Side-chain swaps in a minibinder against a bacterial exonuclease domain-containing protein

The target is an exonuclease domain-containing protein from a Saprospiraceae bacterium.

Target sequence: MAYIIIDLEATCWNPNSVQYEQEIIEIGAVYLDSFLTPVKQFSKLVRPVKNPQISLYCKQLTGLQQIDLDKAKDFKFVIEAFLDWSSHQENNGVFYTWGSKDLKLIKDDCRNHRMDCDWINGLVDLKPQYAKIKNLPKPVGLDKALKIENIEFEGGRHRALPDASNLAKLFIKLFEHWDK

Starting binder sequence: SEQQRIAELQQGDNELQAAVALLQKGRVAESKAKYVGLVDFFAKTKNPSAKDILREFRQKVAKLQ

Predicted structure:
């Protein structure tokens, strides 16, 4: 049994400007074995195809560079590598995320690249579960949840692998409470 | 000031979106002129992000026709 903790970064625009269809530009994941040991990581950039030029807002928020995204493989190649890396069918792996946007992003990009996305239907969103566990009036962001749990954030914010790694710490700490 | 830096990035994004739209329409010379304008704009700012922005847009100008 495996627990696969994921985080995504996507193209984004200043909230006050014209919004375009978001595309995934970074996939980060941590693989936890049945003993909750982090045994491997995934970190890949993804080249956006509908809106290849990222905004200055997105660049500022993520720190990602256009030249690195231009050199990256597209969504189809990266997601196939991710699924192979995950071994989720062989190990009865379940995918976990923080927030409802990751499911939509994956489904939209699968549709845009004419790929099957049934593998993501079991994605578990931990964000609303955390609010219930802590009796919060509404769901909170990952950084606030980590603060509540006295988990020091490690790595760069708004990057997929550091965010996935810090989410994995929260997942492990509250393991007995999640609805898995 | 932080507000000035935010406003500079917003203005830059408006011009960048316009440059991209022109290129998608095949109006390469007009798009290149917009990228040159972006280089001139950020060369005059004190924005901490300007160095990376300038590097990117100068490379873009060099590649367009």
């Amino acid at each position: 049994m495996a627990y696969i903790i994921i985080d995504l970064e996507a193209t984004c625009w200043n909230p006050n400007s014209v919004q375009y269809e978001q595309e995934i530009i970074e996939i980060g994941a941590v693989y936890l074995d049945s003993f909750l040991t982090p045994v491997k990581q995934f970190s890949k950039l993804v080249r956006p195809v509908k809106n290849p030029q990222i905004s200055l807002y997105c660049k500022q928020l993520t720190g990602l560079q256009q030249i690195d995204l231009d050199k990256a493989k597209d969504f189809k190649f990266v997601i196939e590598a991710f699924l192979d890396w995950s071994s989720h069918q062989e190990n009865n792996g379940v995918f976990y995320t923080w927030g409802s946007k990751d499911l939509k992003l994956i489904k939209d990009d699968c549709r845009n690249h004419r790929m099957d996305c049934d593998w993501i239907n079991g994605l578990v969103d931990l964000k609303p579960q955390y609010a219930k566990i802590k009796n919060l009036p509404k769901p909170v962001g990952l950084d606030k949840a980590l603060k509540i749990e006295n988990i020091e954030f490690e790595g760069g914010r708004h990057r997929a692998l550091p965010d996935a790694s810090n989410l994995a710490k929260l997942f492990i700490k509250l393991f007995e409470h999640w609805d898995k | 000031s932080e507000q000035q830096r935010i406003a500079e990035l917003q203005q830059g994004d408006n011009e960048l979106q316009a440059a991209v739209a022109l290129l998608q329409k095949g109006r390469v010379a007009e798009s290149k002129a917009k990228y040159v304008g972006l280089v001139d704009f950020f060369a005059k700012t004190k924005n901490p992000s300007a160095k990376d922005i300038l590097r990117e847009f100068r490379q873009k100008v060099a590649k367009l026709q």

All structures and outcomes here are computed predictions, and none has been checked by experiment.

What does p.Leu9Ile + p.Asp13Glu do to the starting design, the first parent? In binder helix 1, Leu9 rests against target Gln60, while Asp13 lies against target Ser55 and Leu56 and hydrogen-bonds to the backbone of Leu56 and Tyr57.

The predicted effect is strongly negative, and the parent stays. The mutant cannot be placed reliably on the target. Glutamate's extra methylene may push the carboxylate out of register with the target backbone, though the swap at position 9 could share the blame.

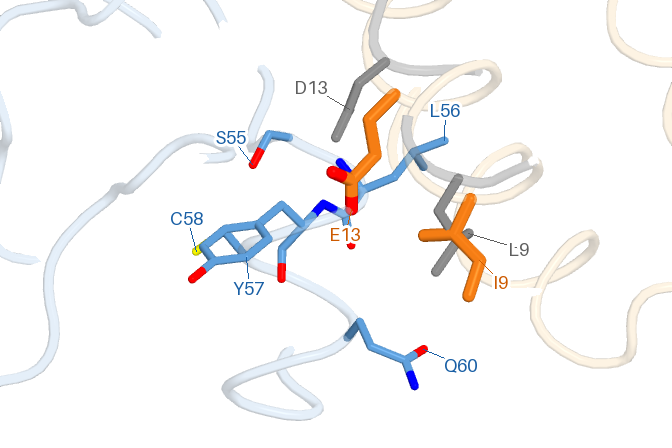
The swaps p.Leu9Ile + p.Asp13Glu are laid onto the parent's pose, with old side chains gray, new ones orange, and target Ser55, Leu56, Tyr57, Cys58 and Gln60 blue. These views use one predicted model apiece and draw its polar contacts as dashes; the text counts only contacts that most of the models share.

How does p.Ser49Glu fare in binder helix 3, where the serine only grazes target Gln60?

This mutant is predicted to bind more weakly and is dropped. Glu49 makes no more contact with target Gln60 than serine does, so it probably brings a charge to the interface edge with nothing to repay it.

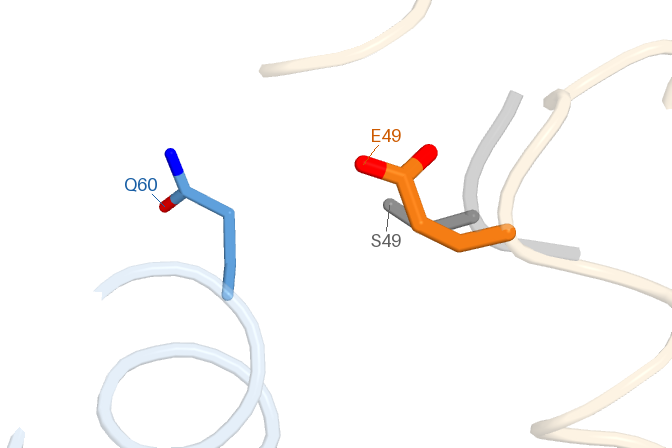
The swap p.Ser49Glu is shown beside target Gln60.

Binder Phe57, in helix 3, leans on target Leu56. What follows from adding a hydroxyl with p.Phe57Tyr?

The modelled interface deteriorates, so phenylalanine stays. Tyr57 still meets target Leu56, but binder Leu16 loses its contact with that leucine, while binder Gln17 gains a hydrogen bond to the backbone of target Val18. The polar hydroxyl may unsettle the nonpolar cluster around target Leu56.

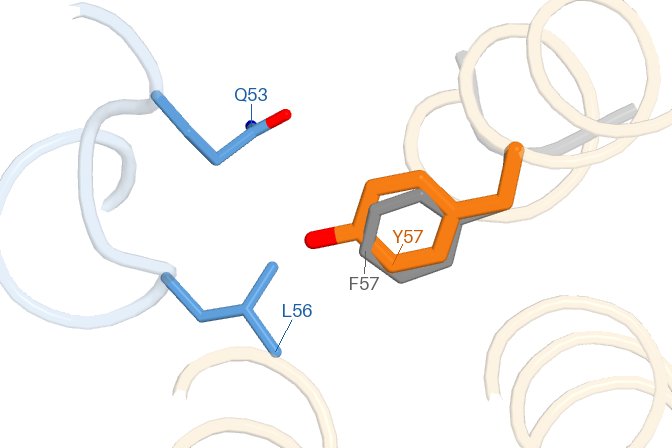
The swap p.Phe57Tyr appears with target Gln53 and Leu56.

What about p.Asp52Asn + p.Phe57Leu? Both sit in binder helix 3, where Asp52 brushes target Lys59 and Gln65 and Phe57 contacts target Leu56.

The pair is expected to hurt and is not kept. Asn52 hydrogen-bonds to target Lys59 and Gln65, but Leu57 has no lasting contact with the target. Binder Glu56 also trades its hydrogen bond to target Gln53 for one to the backbone of target Gln66. Losing the aromatic ring plausibly outweighs the new polar bonds, although neither swap is tested alone.

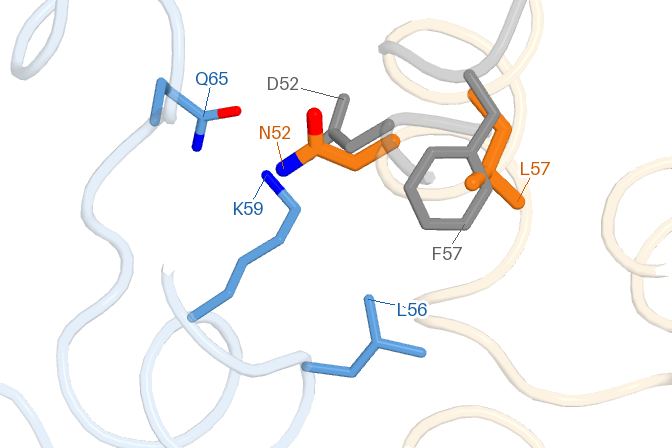
The swaps p.Asp52Asn + p.Phe57Leu are drawn with target Leu56, Lys59 and Gln65.

In binder helix 1, Val20 sits against target Gln53. What is the effect of p.Val20Asn?

Predicted binding weakens, and the parent stands. Asn20 still touches target Gln53, but binder Glu56 loses its hydrogen bond to that residue. Binder Leu16 gains contact with target Ser55, and binder Gln17 and Gln24 bond to the backbone of target Val18 and Lys50, respectively. These additions apparently fail to offset the lost bond, or asparagine's poor fit in a helix.

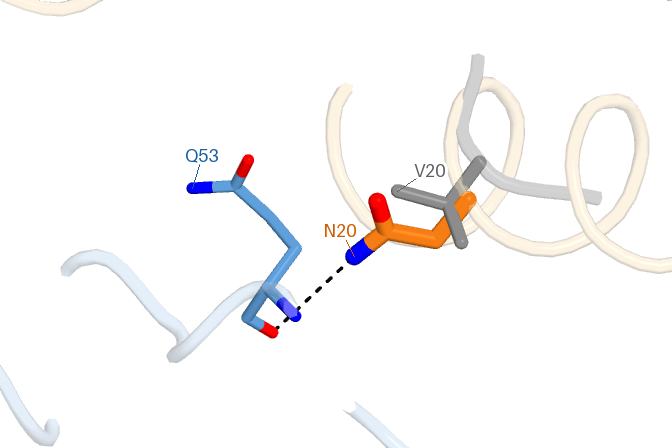
The swap p.Val20Asn is shown next to target Gln53.

What happens when p.Asp52Ala + p.Glu56Asp shortens two side chains in binder helix 3? Asp52 skims target Lys59 and Gln65, while Glu56 hydrogen-bonds to target Gln53, forms a salt bridge with Lys59 and rests on Gln66.

The modelled interface deteriorates sharply, and the mutant is discarded. Ala52 keeps the faint contacts of the old residue. Asp56 retains the salt bridge but loses target Gln53 and Gln66, suggesting that reach matters here as well as charge, though a cost from Ala52 cannot be excluded.

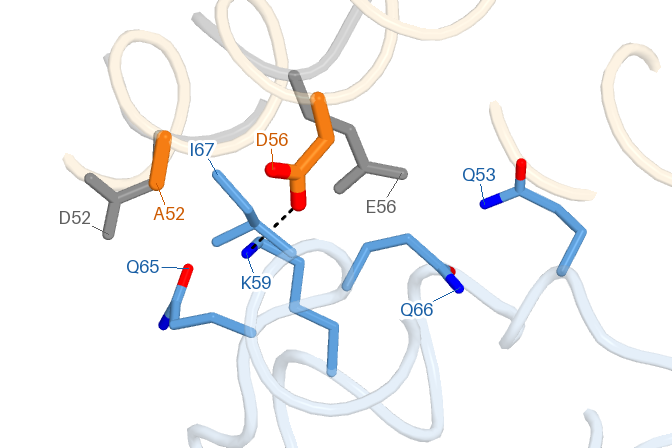
The swaps p.Asp52Ala + p.Glu56Asp appear with target Gln53, Lys59, Gln65, Gln66 and Ile67.

Binder Gln24, in helix 1, has no stable contact with the target. How does p.Gln24Phe turn out?

The mutant is predicted to bind far more weakly, so glutamine remains. Phe24 finds no regular partner on the target either, and the contacts do not explain the result. An effect on the binder's own fold is one possibility.

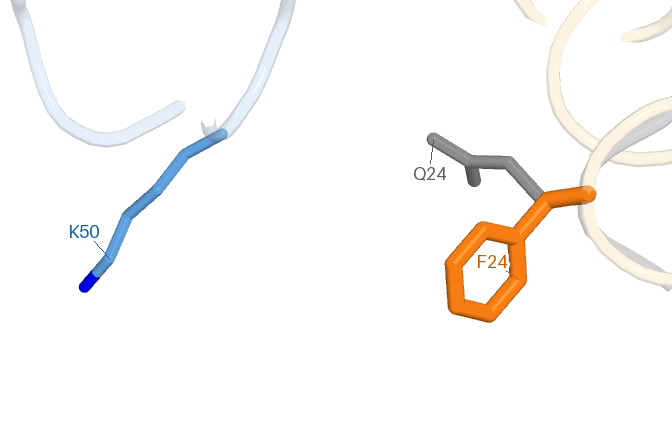
The swap p.Gln24Phe is drawn with target Lys50.

What does p.Asp52Phe do in binder helix 3, where the aspartate lightly touches target Lys59 and Gln65?

Its predicted effect is negative, and the parent is unchanged. Phe52 only grazes target Gln65 and no longer reaches Lys59. The swap probably leaves a greasy ring exposed while removing a negative charge from near the target lysine.

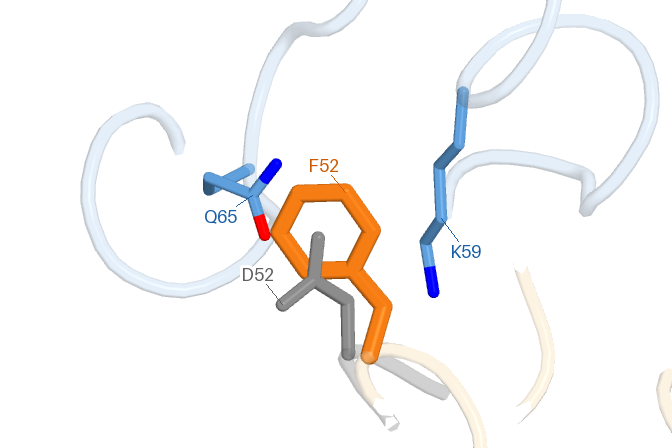
The swap p.Asp52Phe is shown with target Lys59 and Gln65.

Gln10 in binder helix 1 contacts target Asn14, and Ile53 in binder helix 3 presses on target Leu56. What comes of p.Gln10Asn + p.Ile53Gly?

Together the swaps are expected to hurt, and neither is carried forward. Asn10 adds a hydrogen bond to target Asn14, but Gly53 gives up target Leu56 and merely brushes Lys59. Binder Leu16 loses target Leu56 too. Glycine removes nonpolar surface and tends to destabilize helices, making it the likelier cause, though the pairing leaves this unproven.

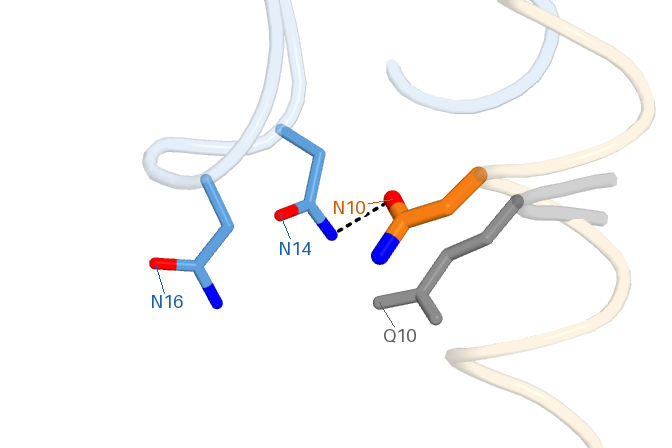
The swap p.Gln10Asn appears with target Asn14 and Asn16.

How does p.Asp13Leu compare with the parent? It puts a nonpolar side chain of similar shape in binder helix 1, replacing the aspartate that touches target Ser55 and bonds to the backbone of target Leu56 and Tyr57.

The predicted effect is large and negative, so aspartate stays. No dependable bound arrangement emerges. Leucine's side chain cannot accept hydrogen bonds, and this lone swap supports the inference that binder Asp13 anchors the complex by capping exposed backbone amides at the start of a target helix.

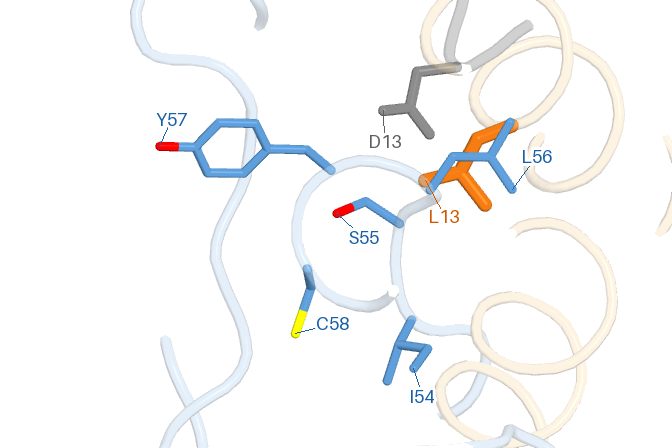
The swap p.Asp13Leu is laid onto the parent's pose beside target Ile54, Ser55, Leu56, Tyr57 and Cys58.

Back in binder helix 3, Ser49 makes only glancing contact with target Gln60. What does p.Ser49Leu bring?

This mutant is predicted to bind more tightly and becomes the parent. Leu49 settles against target Gln60, and binder Asp52 gains a hydrogen bond to target Gln65. Given the result with glutamate, the benefit seems to come from nonpolar bulk that can cover the glutamine's methylene groups, rather than from length alone.

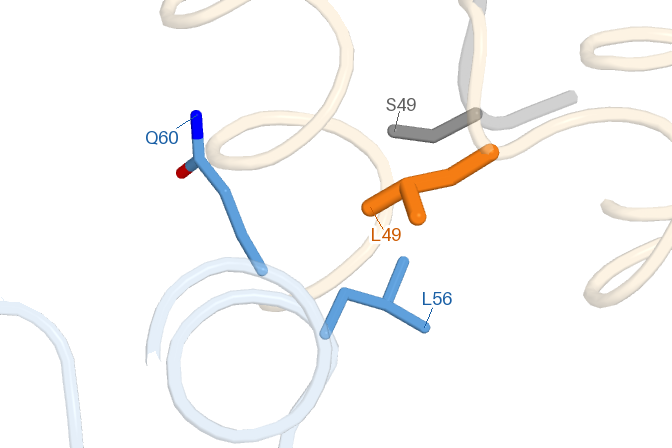
The swap p.Ser49Leu is drawn with target Leu56 and Gln60.

In this parent, Gln17 of helix 1 hydrogen-bonds to the backbone of target Val18, and Asp52 of helix 3 touches and bonds to target Gln65. Where does p.Gln17Phe + p.Asp52Arg lead?

Predicted binding is about the same, and the parent is retained. Phe17 lies against target Trp13, Tyr20, Gln53 and Ser55, whereas Arg52 only skims target Gly63 and Gln65. Binder Gln10 loses a hydrogen bond to target Asn14, and binder Phe57 loses touch with target Leu56. The ring's broader packing may be cancelled by the lost interactions, but the two swaps cannot be weighed separately.

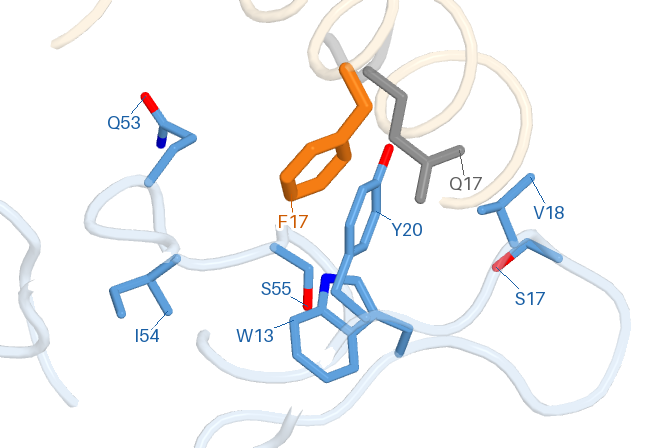
The swap p.Gln17Phe is shown among target Trp13, Val18, Tyr20, Gln53 and Ser55.

What results from p.Gln10Val + p.Gln17Tyr in binder helix 1? The parent's Gln10 hydrogen-bonds to target Asn14 and Ser17, and its Gln17 to the backbone of target Val18.

The modelled interface improves, and both swaps join Leu49 in a new parent. Val10 rests against target Asn14, Asn16 and Ser17. Tyr17 nestles among target Trp13, Val18, Tyr20, Gln53 and Ser55, hydrogen-bonding to Trp13 and to the backbone of Gln53 and Ser55. Binder Asn14 gains contact with target Ser17 and a bond to the backbone of target Val18, while binder Phe57 loses target Leu56. Tyrosine likely suits this pocket because its ring fills space while its hydroxyl satisfies polar groups, although Val10 may share the credit.

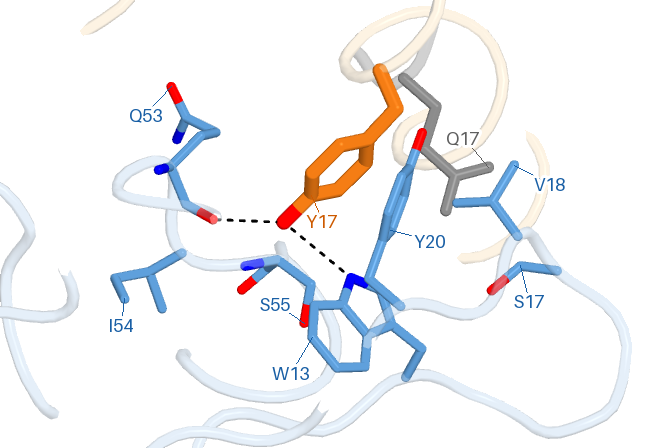
The swap p.Gln17Tyr is shown among target Trp13, Val18, Tyr20, Gln53 and Ser55.

How does p.Asp13Trp + p.Tyr17Thr play out in the same helix? Binder Asp13 bonds to the backbone of target Leu56 and Tyr57, and binder Tyr17 occupies the pocket lined by target Trp13, Val18, Tyr20, Gln53 and Ser55.

The pair is expected to hurt badly and is set aside. The mutant has no trustworthy placement from which to read contacts. Tryptophan probably cannot stand in for the compact carboxylate, in line with the other swaps at position 13, and threonine is likely too short to fill the pocket.

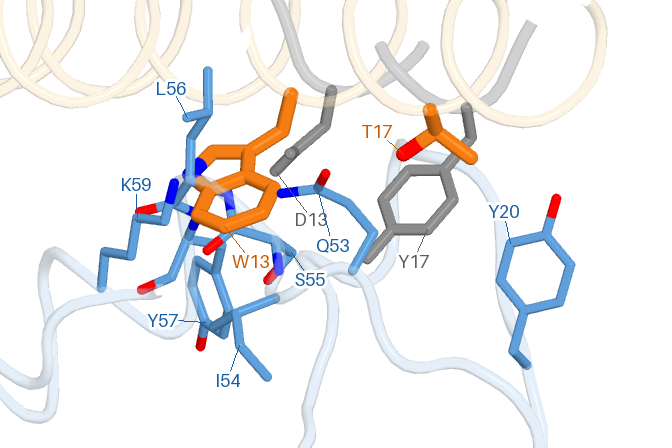
The swaps p.Asp13Trp + p.Tyr17Thr are laid onto the parent's pose near target Tyr20, Gln53, Ser55, Leu56 and Tyr57.

Binder Asn14, in helix 1, touches target Ser17 and hydrogen-bonds to the backbone of target Val18. What does p.Asn14Ser do?

The predicted effect is roughly neutral, and the parent keeps its asparagine. Ser14 makes no persistent contact with the target, and binder Val10 loses target Asn16 and Ser17, while binder Phe57 regains target Leu56. These loop contacts may be worth little, or the recovered packing may make up for them.

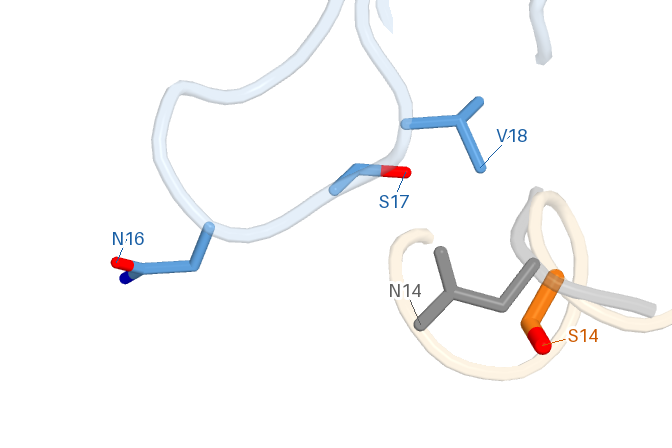
The swap p.Asn14Ser appears with target Asn16, Ser17 and Val18.

The best design overall carries p.Gln10Val + p.Gln17Tyr + p.Ser49Leu. Its interface is modelled with confidence, and it is predicted to bind far more tightly than the starting design.

Final binder sequence: SEQQRIAELVQGDNELYAAVALLQKGRVAESKAKYVGLVDFFAKTKNPLAKDILREFRQKVAKLQ

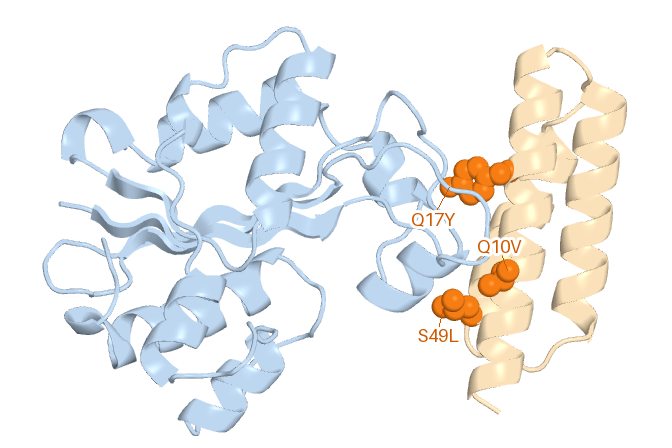
The whole final complex shows the target in pale blue and the binder in pale orange, with the changed side chains Val10, Tyr17 and Leu49 as orange spheres.

Against this target, the predictions favor aspartate at binder position 13 to bond with the backbone of target Leu56 and Tyr57, and glutamate at position 56 to span target Gln53, Lys59 and Gln66. They favor tyrosine at position 17, in the pocket beside target Trp13, together with valine at position 10 against the adjoining loop. Nonpolar side chains complete the modelled interface: binder Leu9, Leu16, Phe42 and Ile53 surround target Leu56, binder Val20 meets target Gln53, and binder Leu49 covers target Gln60.

Within the binder, the predictions argue against replacing Asp13, putting glutamate at 49 or asparagine at 20, and placing phenylalanine at 24 or 52. They also prefer keeping Phe57, even though its contact with the target comes and goes. On the evidence of paired swaps, shortening Glu56 and cutting Ile53 back to glycine are best avoided as well.